Side-chain swaps in a minibinder against Hydrogenobaculum thioredoxin

The target is thioredoxin from an unclassified Hydrogenobaculum.

Target sequence: MRYFRIFLTFLAFSIMVFADDTTSNVSNANPTIWHGLYIYYYNQAKELSKKEHKPVLLYFYGNDCTYCDLFDQYVLQKPDVVDFINKHFVFSSVNVDDSGGNKFIRKFRLFGTPAFAVVYPNGHFRVYQGYKTKEQFLYILSKLYK

Starting binder sequence: MSMREKLLELLEEGRYEEAIREYLRWWEEIPEPRGNFYSPEKIIEVAKEEGIDSKEDIARIFFESFEAINQ

All structures and effects described here are computational predictions, and none has been checked by experiment.

The first mutant carries I52→L, in a binder loop where isoleucine only grazes the target's R106. The predicted effect is neutral, and the starting design stays. Leucine makes no lasting target contact, and a new salt bridge from binder E49 to R106 brings no net gain. Position 52 seems peripheral.

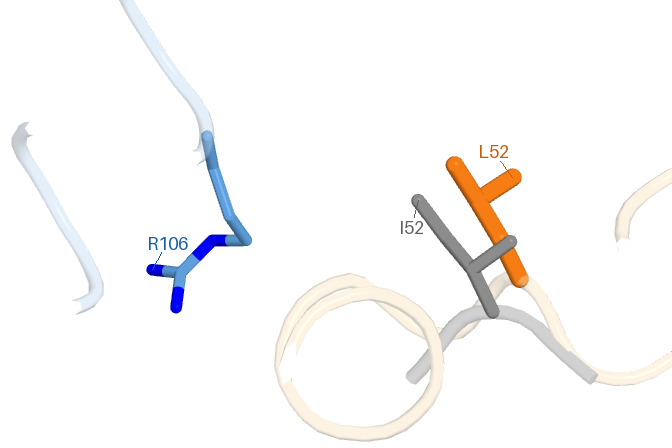
Binder swap I52→L beside target R106, with the old side chain in gray, the new one in orange and target residues in blue. Throughout, dashed lines are the polar contacts of just the one model drawn; the text follows the consensus of the predictions, so the two can differ.

The next mutant combines A19→L, Y38→H and S65→M. Binder A19, in helix 2, has no stable target contact. Y38, in a loop, lies against the target's I105, L110, F111 and G112 and shares a backbone hydrogen bond with F111, which binder S65 in helix 4 also touches. The predicted effect is strongly negative. No reliable bound arrangement emerges, so contacts cannot show which swap is responsible.

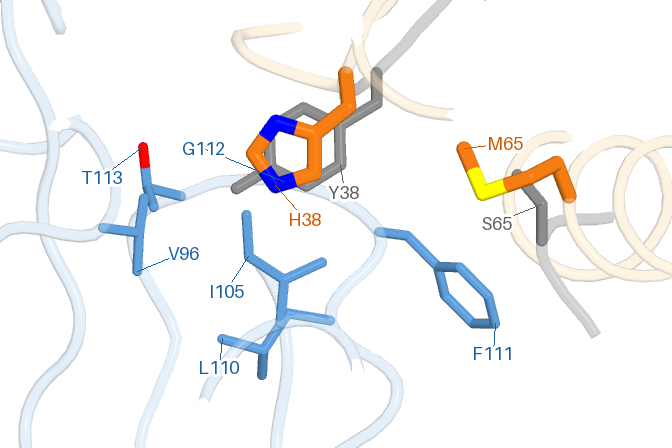
Y38→H and S65→M, with target I105, L110, F111 and G112.

Y38→F removes just the hydroxyl from the binder ring beside target I105 and L110. Here the predicted effect is positive, making this the best design so far. Phenylalanine keeps tyrosine's contacts and also reaches target V96, while binder K42 gains a hydrogen bond to target N102. A fully nonpolar ring may settle more easily into this hydrophobic patch when V96 is within reach.

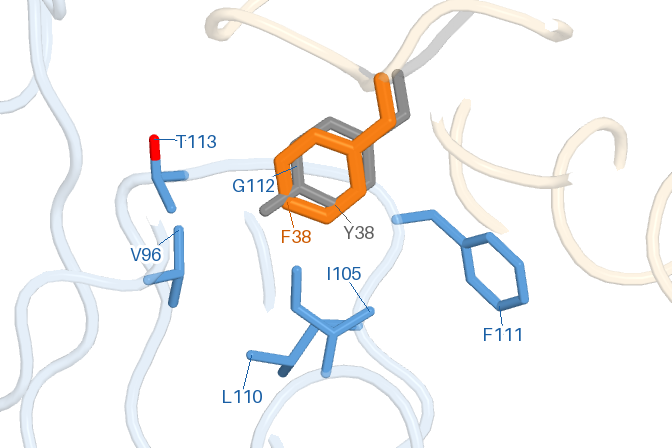
Y38→F, with target V96, I105, L110 and F111.

E64→N replaces a helix 4 glutamate that forms a salt bridge with target R109 and rests against target F111. The swap has a negative predicted effect. Asparagine still touches F111 but has no charge to pair with arginine. That loss probably outweighs the new contacts, from binder P33 to target Y67 and from binder E45 to target N102.

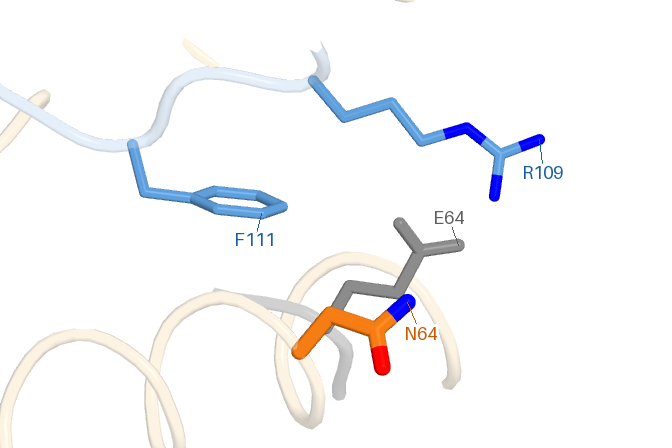
E64→N, with target R109 and F111.

N36→F alters a binder loop residue that touches target C65 and hydrogen-bonds to the backbone of target D64, while its own backbone pairs with target T113. The predicted effect is large and negative. Phenylalanine keeps the T113 pairing and leans on target Y67 and T113, but loses D64 and C65. Nonpolar contact appears to be a poor substitute for an amide that can bond to the target's backbone.

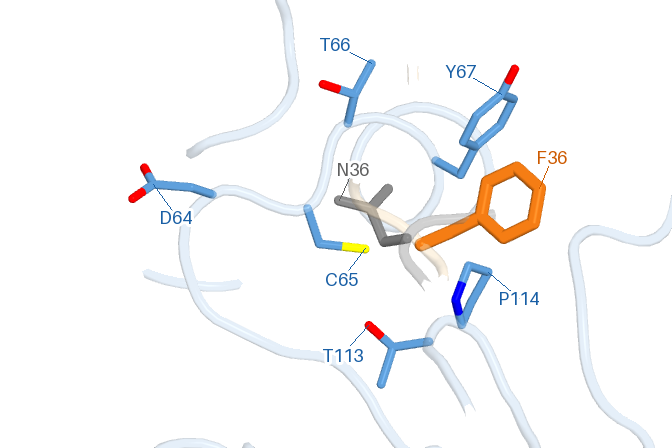
N36→F, with target D64, C65, Y67 and T113.

S65→N enlarges the small helix 4 residue that faces target F111. Its predicted effect is negative. Asparagine still touches F111, so the contacts do not explain the result, though space beside the ring may be tight.

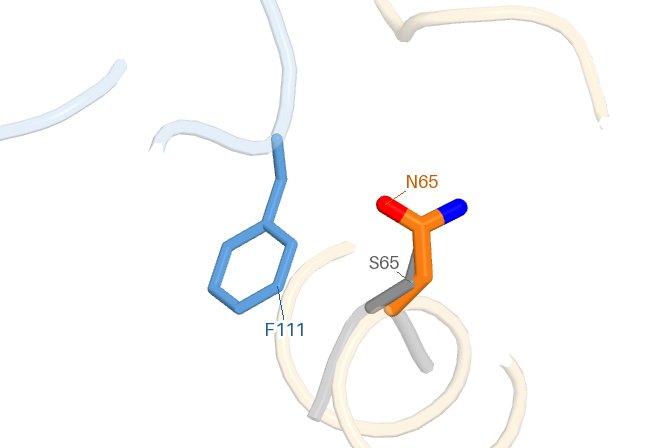
S65→N, with target F111.

F37→W puts a larger ring at a binder loop position that touches only target F111. The predicted effect is positive, and W37 joins F38 in the best design so far. Tryptophan keeps F111 and extends to target G112, Q129 and G130. Its broader indole likely covers surface that phenylalanine cannot reach.

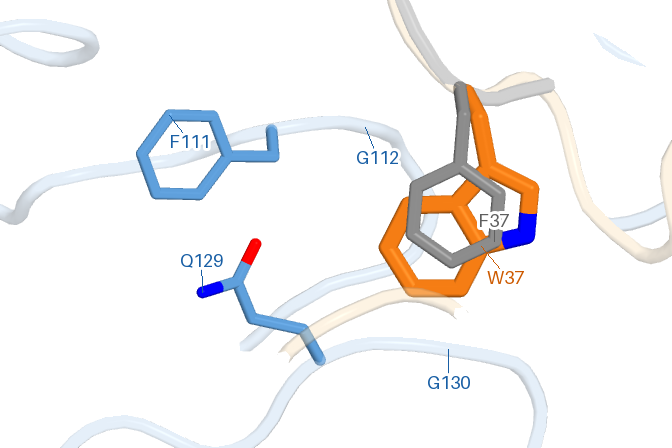
F37→W, with target F111, G112, Q129 and G130.

S65→N is now made in the binder carrying W37, where serine again lies against target F111. This time the predicted effect is strongly negative. Asparagine retains F111, but binder W37 loses target G112 and Q129, and binder N36 loses its bond to target D64. Extra bulk in helix 4 may disturb the loop that shares F111 with it.

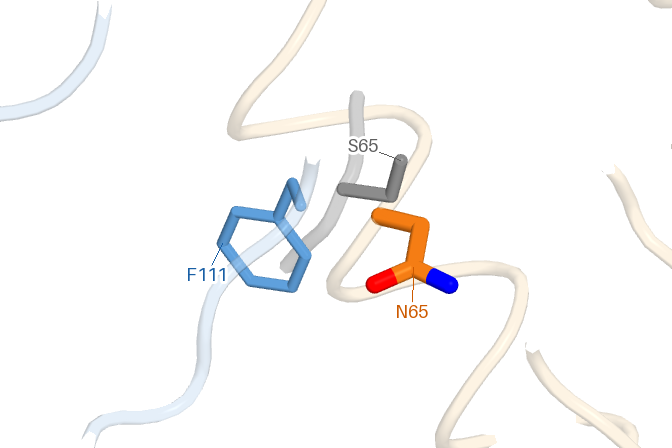
S65→N in the W37 binder, with target F111.

G35→M, V46→M and S65→F come together. The loop glycine only brushes target Y67 and T113, the helix 3 valine contacts target N102, I105 and R106, and the serine faces target F111. Their joint predicted effect is strongly negative. M35 reaches target G112, T113, Q129 and G130, M46 loses R106, and F65 keeps F111. Binder P33 and K42 gain polar contacts, yet W37 and N36 suffer the same losses as in the previous mutant. Crowding around the loop is plausible, although no single swap can be blamed.

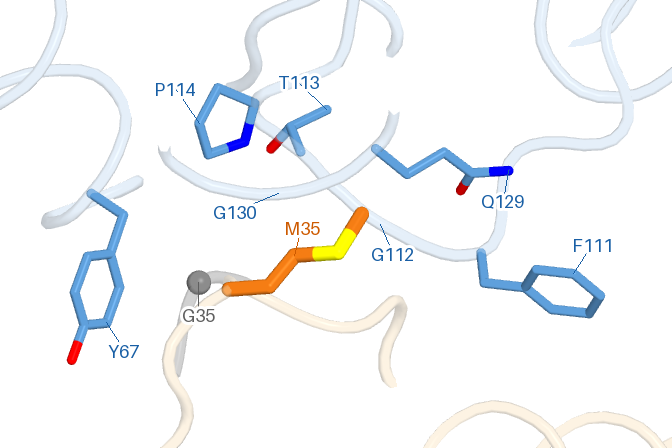
G35→M, with target G112, T113, Q129 and G130.

F38→T puts a small polar residue in place of the binder ring nestled among target V96, I105, L110, F111 and G112. A large negative effect is predicted. Threonine touches F111 and hydrogen-bonds to the backbone of F111 and G112, but abandons V96, I105 and L110. Binder N36 also loses target D64 and C65. The added hydrogen bonds apparently cannot make up for leaving the hydrophobic patch uncovered.

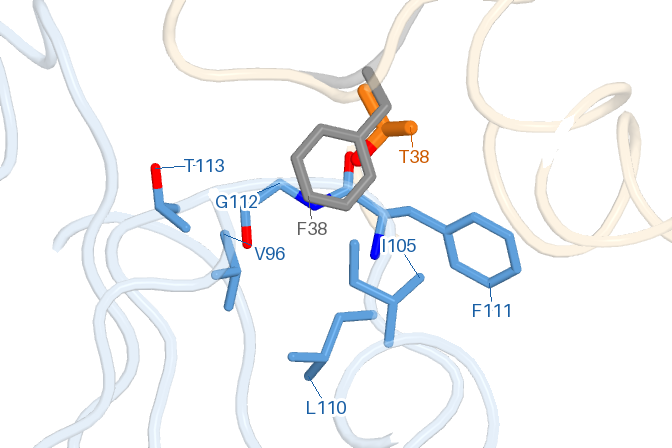
F38→T, with target V96, I105, L110, F111 and G112.

E64→K reverses the charge of the binder residue paired with target R109. The predicted effect is negative. Lysine keeps the contact with target F111, but the salt bridge is gone, and its positive charge may repel the arginine.

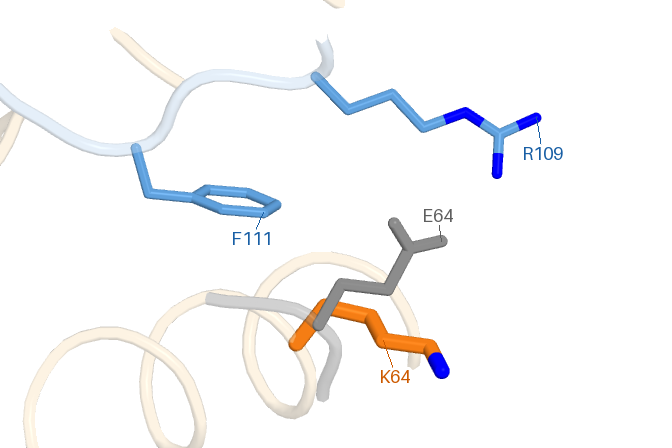
E64→K, with target R109 and F111.

E64→V places a nonpolar side chain at the same site, where glutamate meets target R109 and F111. This too has a negative predicted effect, with only the F111 contact surviving. Polar, positive and nonpolar replacements all fall short, which points to the missing salt bridge as the shared cause.

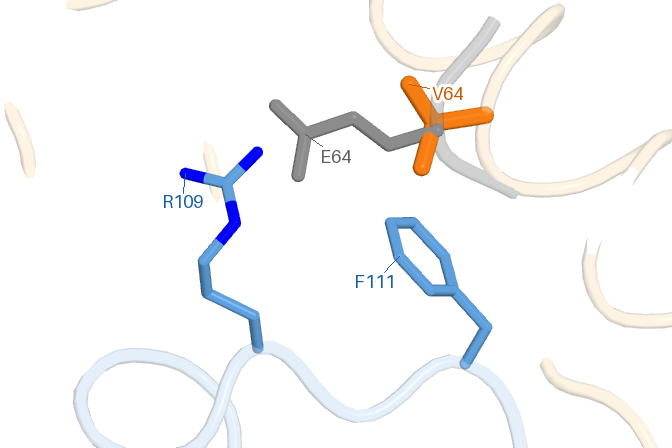
E64→V, with target R109 and F111.

K42→F replaces the helix 3 lysine that hydrogen-bonds to target N102. The effect is predicted to be negative. Phenylalanine touches target I105 instead, binder E49 loses close contact with N102, and binder P33 gains a hydrogen bond to target Y67. This edge of the site probably suits a flexible polar side chain better than a ring.

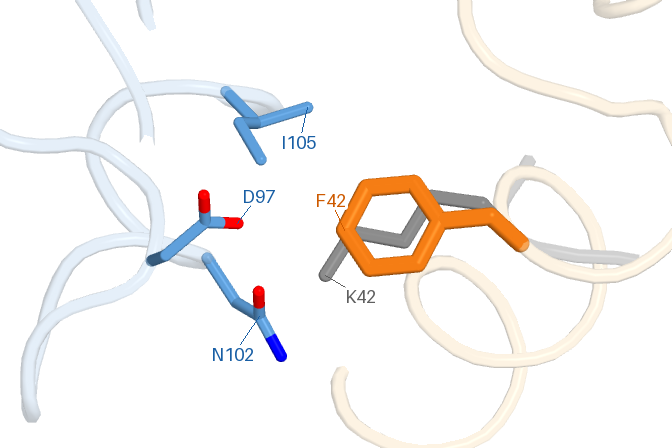
K42→F, with target D97, N102 and I105.

Another mutant combines E32→K, R34→K and V46→I. In the binder loop, E32 has no persistent target contact and R34 only skims target Y67, while V46 in helix 3 meets target N102, I105 and R106. The predicted effect is strongly positive, and all three swaps enter the best design so far. K34 lies against target Y67 and Y131 and pairs its backbone with that of Y131. I46 touches only I105, and K32 still has no stable partner. Binder K42 trades N102 for a salt bridge with target D97, while binder N36 and F38 lose target D64 and V96, respectively. The new anchoring at Y131 is an appealing explanation, but no swap is tested alone.

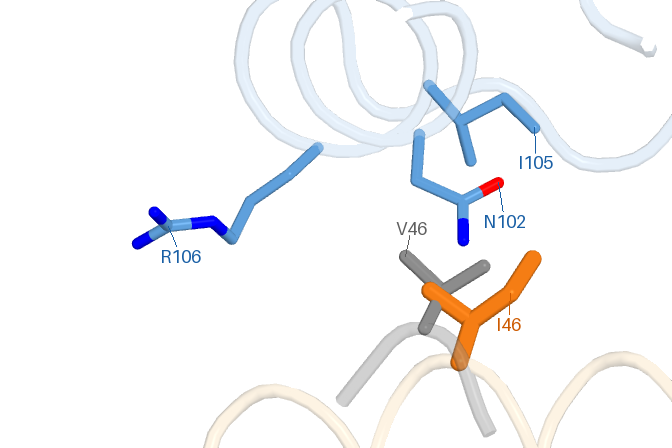
V46→I, with target N102, I105 and R106.

F38→Y restores the hydroxyl to a binder ring that now touches target I105, L110, F111 and G112. The predicted effect is neutral, so F38 stays. Tyrosine makes the same contacts, including the backbone bond to F111. Neither ring reaches target V96 in this setting, which may be why phenylalanine's earlier advantage disappears.

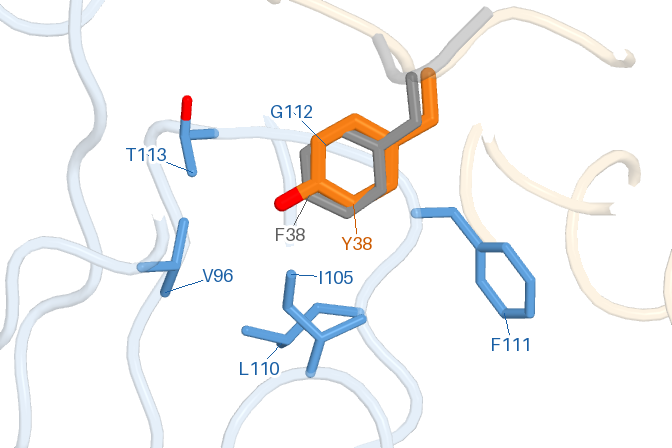
F38→Y, with target V96, I105, L110 and F111.

E50→W changes a helix 3 glutamate that lies along target R106 and forms a salt bridge with it. Essentially no change is predicted, and E50 is kept. Tryptophan hydrogen-bonds to target N102 and touches target I105, R106 and R109. The wider contact seems roughly to balance the lost charge pair.

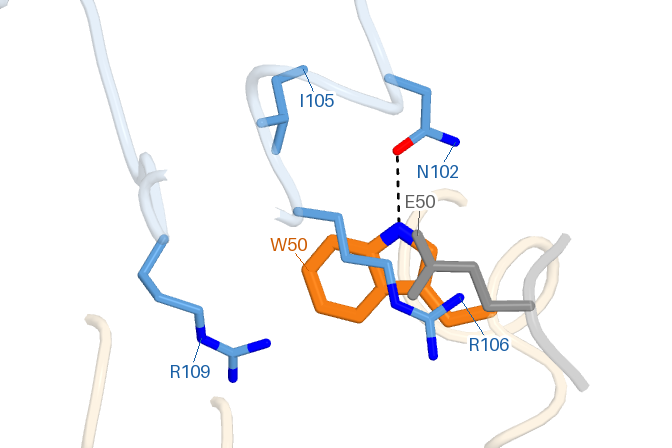
E50→W, with target N102, I105, R106 and R109.

N36→F, E50→P and A68→Y are made together. By now binder N36 touches target C65 and bonds to the backbone of target T66, Y67 and T113. E50 pairs with target R106, and A68 in helix 4 touches target F111. The predicted effect is large and negative. F36 touches Y67 but keeps only the T113 hydrogen bond, P50 loses the salt bridge, and Y68 adds target Q129. Binder K34 also lets go of target Y67 and Y131. The result agrees with N36→F alone, though proline may also strain helix 3 and tyrosine's share is unknown.

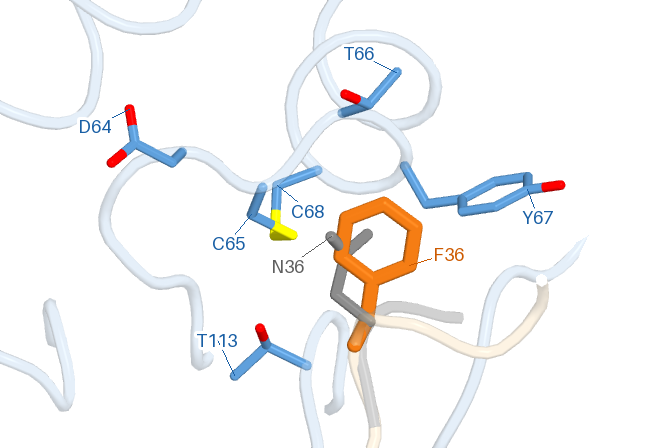
N36→F, with target C65, T66, Y67 and T113.

The next combination is K34→R, W37→F and S65→M. The lysine holds target Y67 and Y131, the tryptophan spans target F111, G112, Q129 and G130, and the serine adjoins F111. A strongly negative effect is predicted. R34 has no lasting contact, and F37 and M65 touch only F111. Binder N36 shifts its bonding from target T66 and Y67 back to D64, and binder E50 loses its salt bridge. The loop's reduced reach probably contributes, and methionine may add crowding.

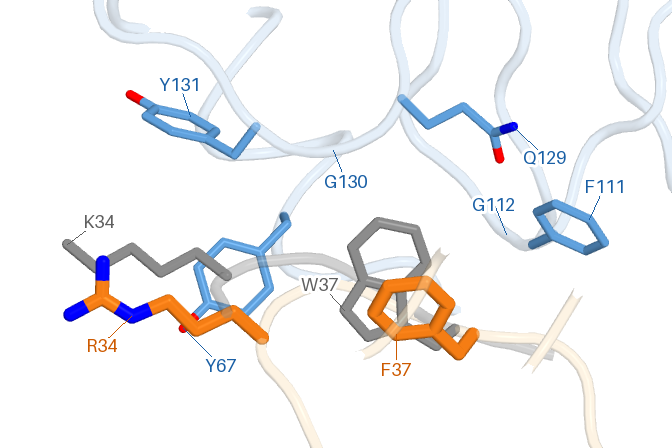
W37→F and K34→R, with target Y67, F111, Q129 and Y131.

N36→S shortens the binder side chain that touches target C65 and bonds to the backbone of target T66 and Y67. The predicted effect is strongly negative. Serine retains only the backbone pairing with target T113, and a new hydrogen bond from binder Q71 to target Q129 does not compensate. Polarity alone seems insufficient, and the site likely needs the reach and geometry of asparagine's amide.

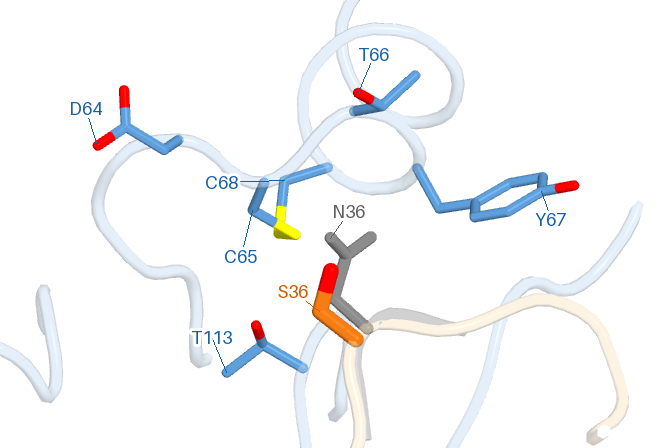
N36→S, with target C65, T66, Y67 and T113.

The best design overall carries E32→K, R34→K, F37→W, Y38→F and V46→I. Their predicted effect relative to the start is strongly positive, and the interface is modelled with confidence.

Final binder sequence: MSMREKLLELLEEGRYEEAIREYLRWWEEIPKPKGNWFSPEKIIEIAKEEGIDSKEDIARIFFESFEAINQ

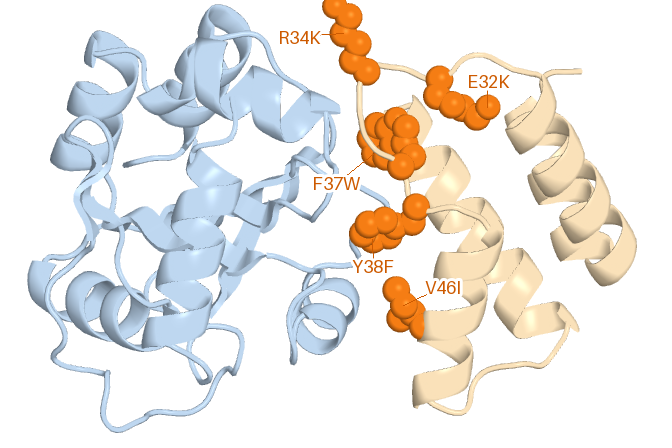
The whole final complex, with the target in pale blue, the binder in pale orange and side chains that differ from the start as orange spheres.

Against this target, the predictions favor a binder loop that pairs its backbone with target Y131, T113 and F111, through binder positions 34, 36 and 38. They favor asparagine at 36 to bond with the backbone near target C65, tryptophan at 37 to stretch from F111 to target Q129 and G130, and phenylalanine or tyrosine at 38 to cover target I105 and L110. Lysine at 34 is also favored, though only tested alongside other swaps.

In the binder's helices, the predictions favor glutamate at 64 opposite target R109, lysine at 42 near target D97 and N102, and a small serine at 65, which surrounds target F111 together with binder I43, I61 and A68. Binder positions 50 and 52 tolerate tryptophan and leucine, respectively. The changes to avoid are added bulk at 65, loss of the amide at 36, a small polar residue at 38, a ring at 42 and removal of the negative charge at 64.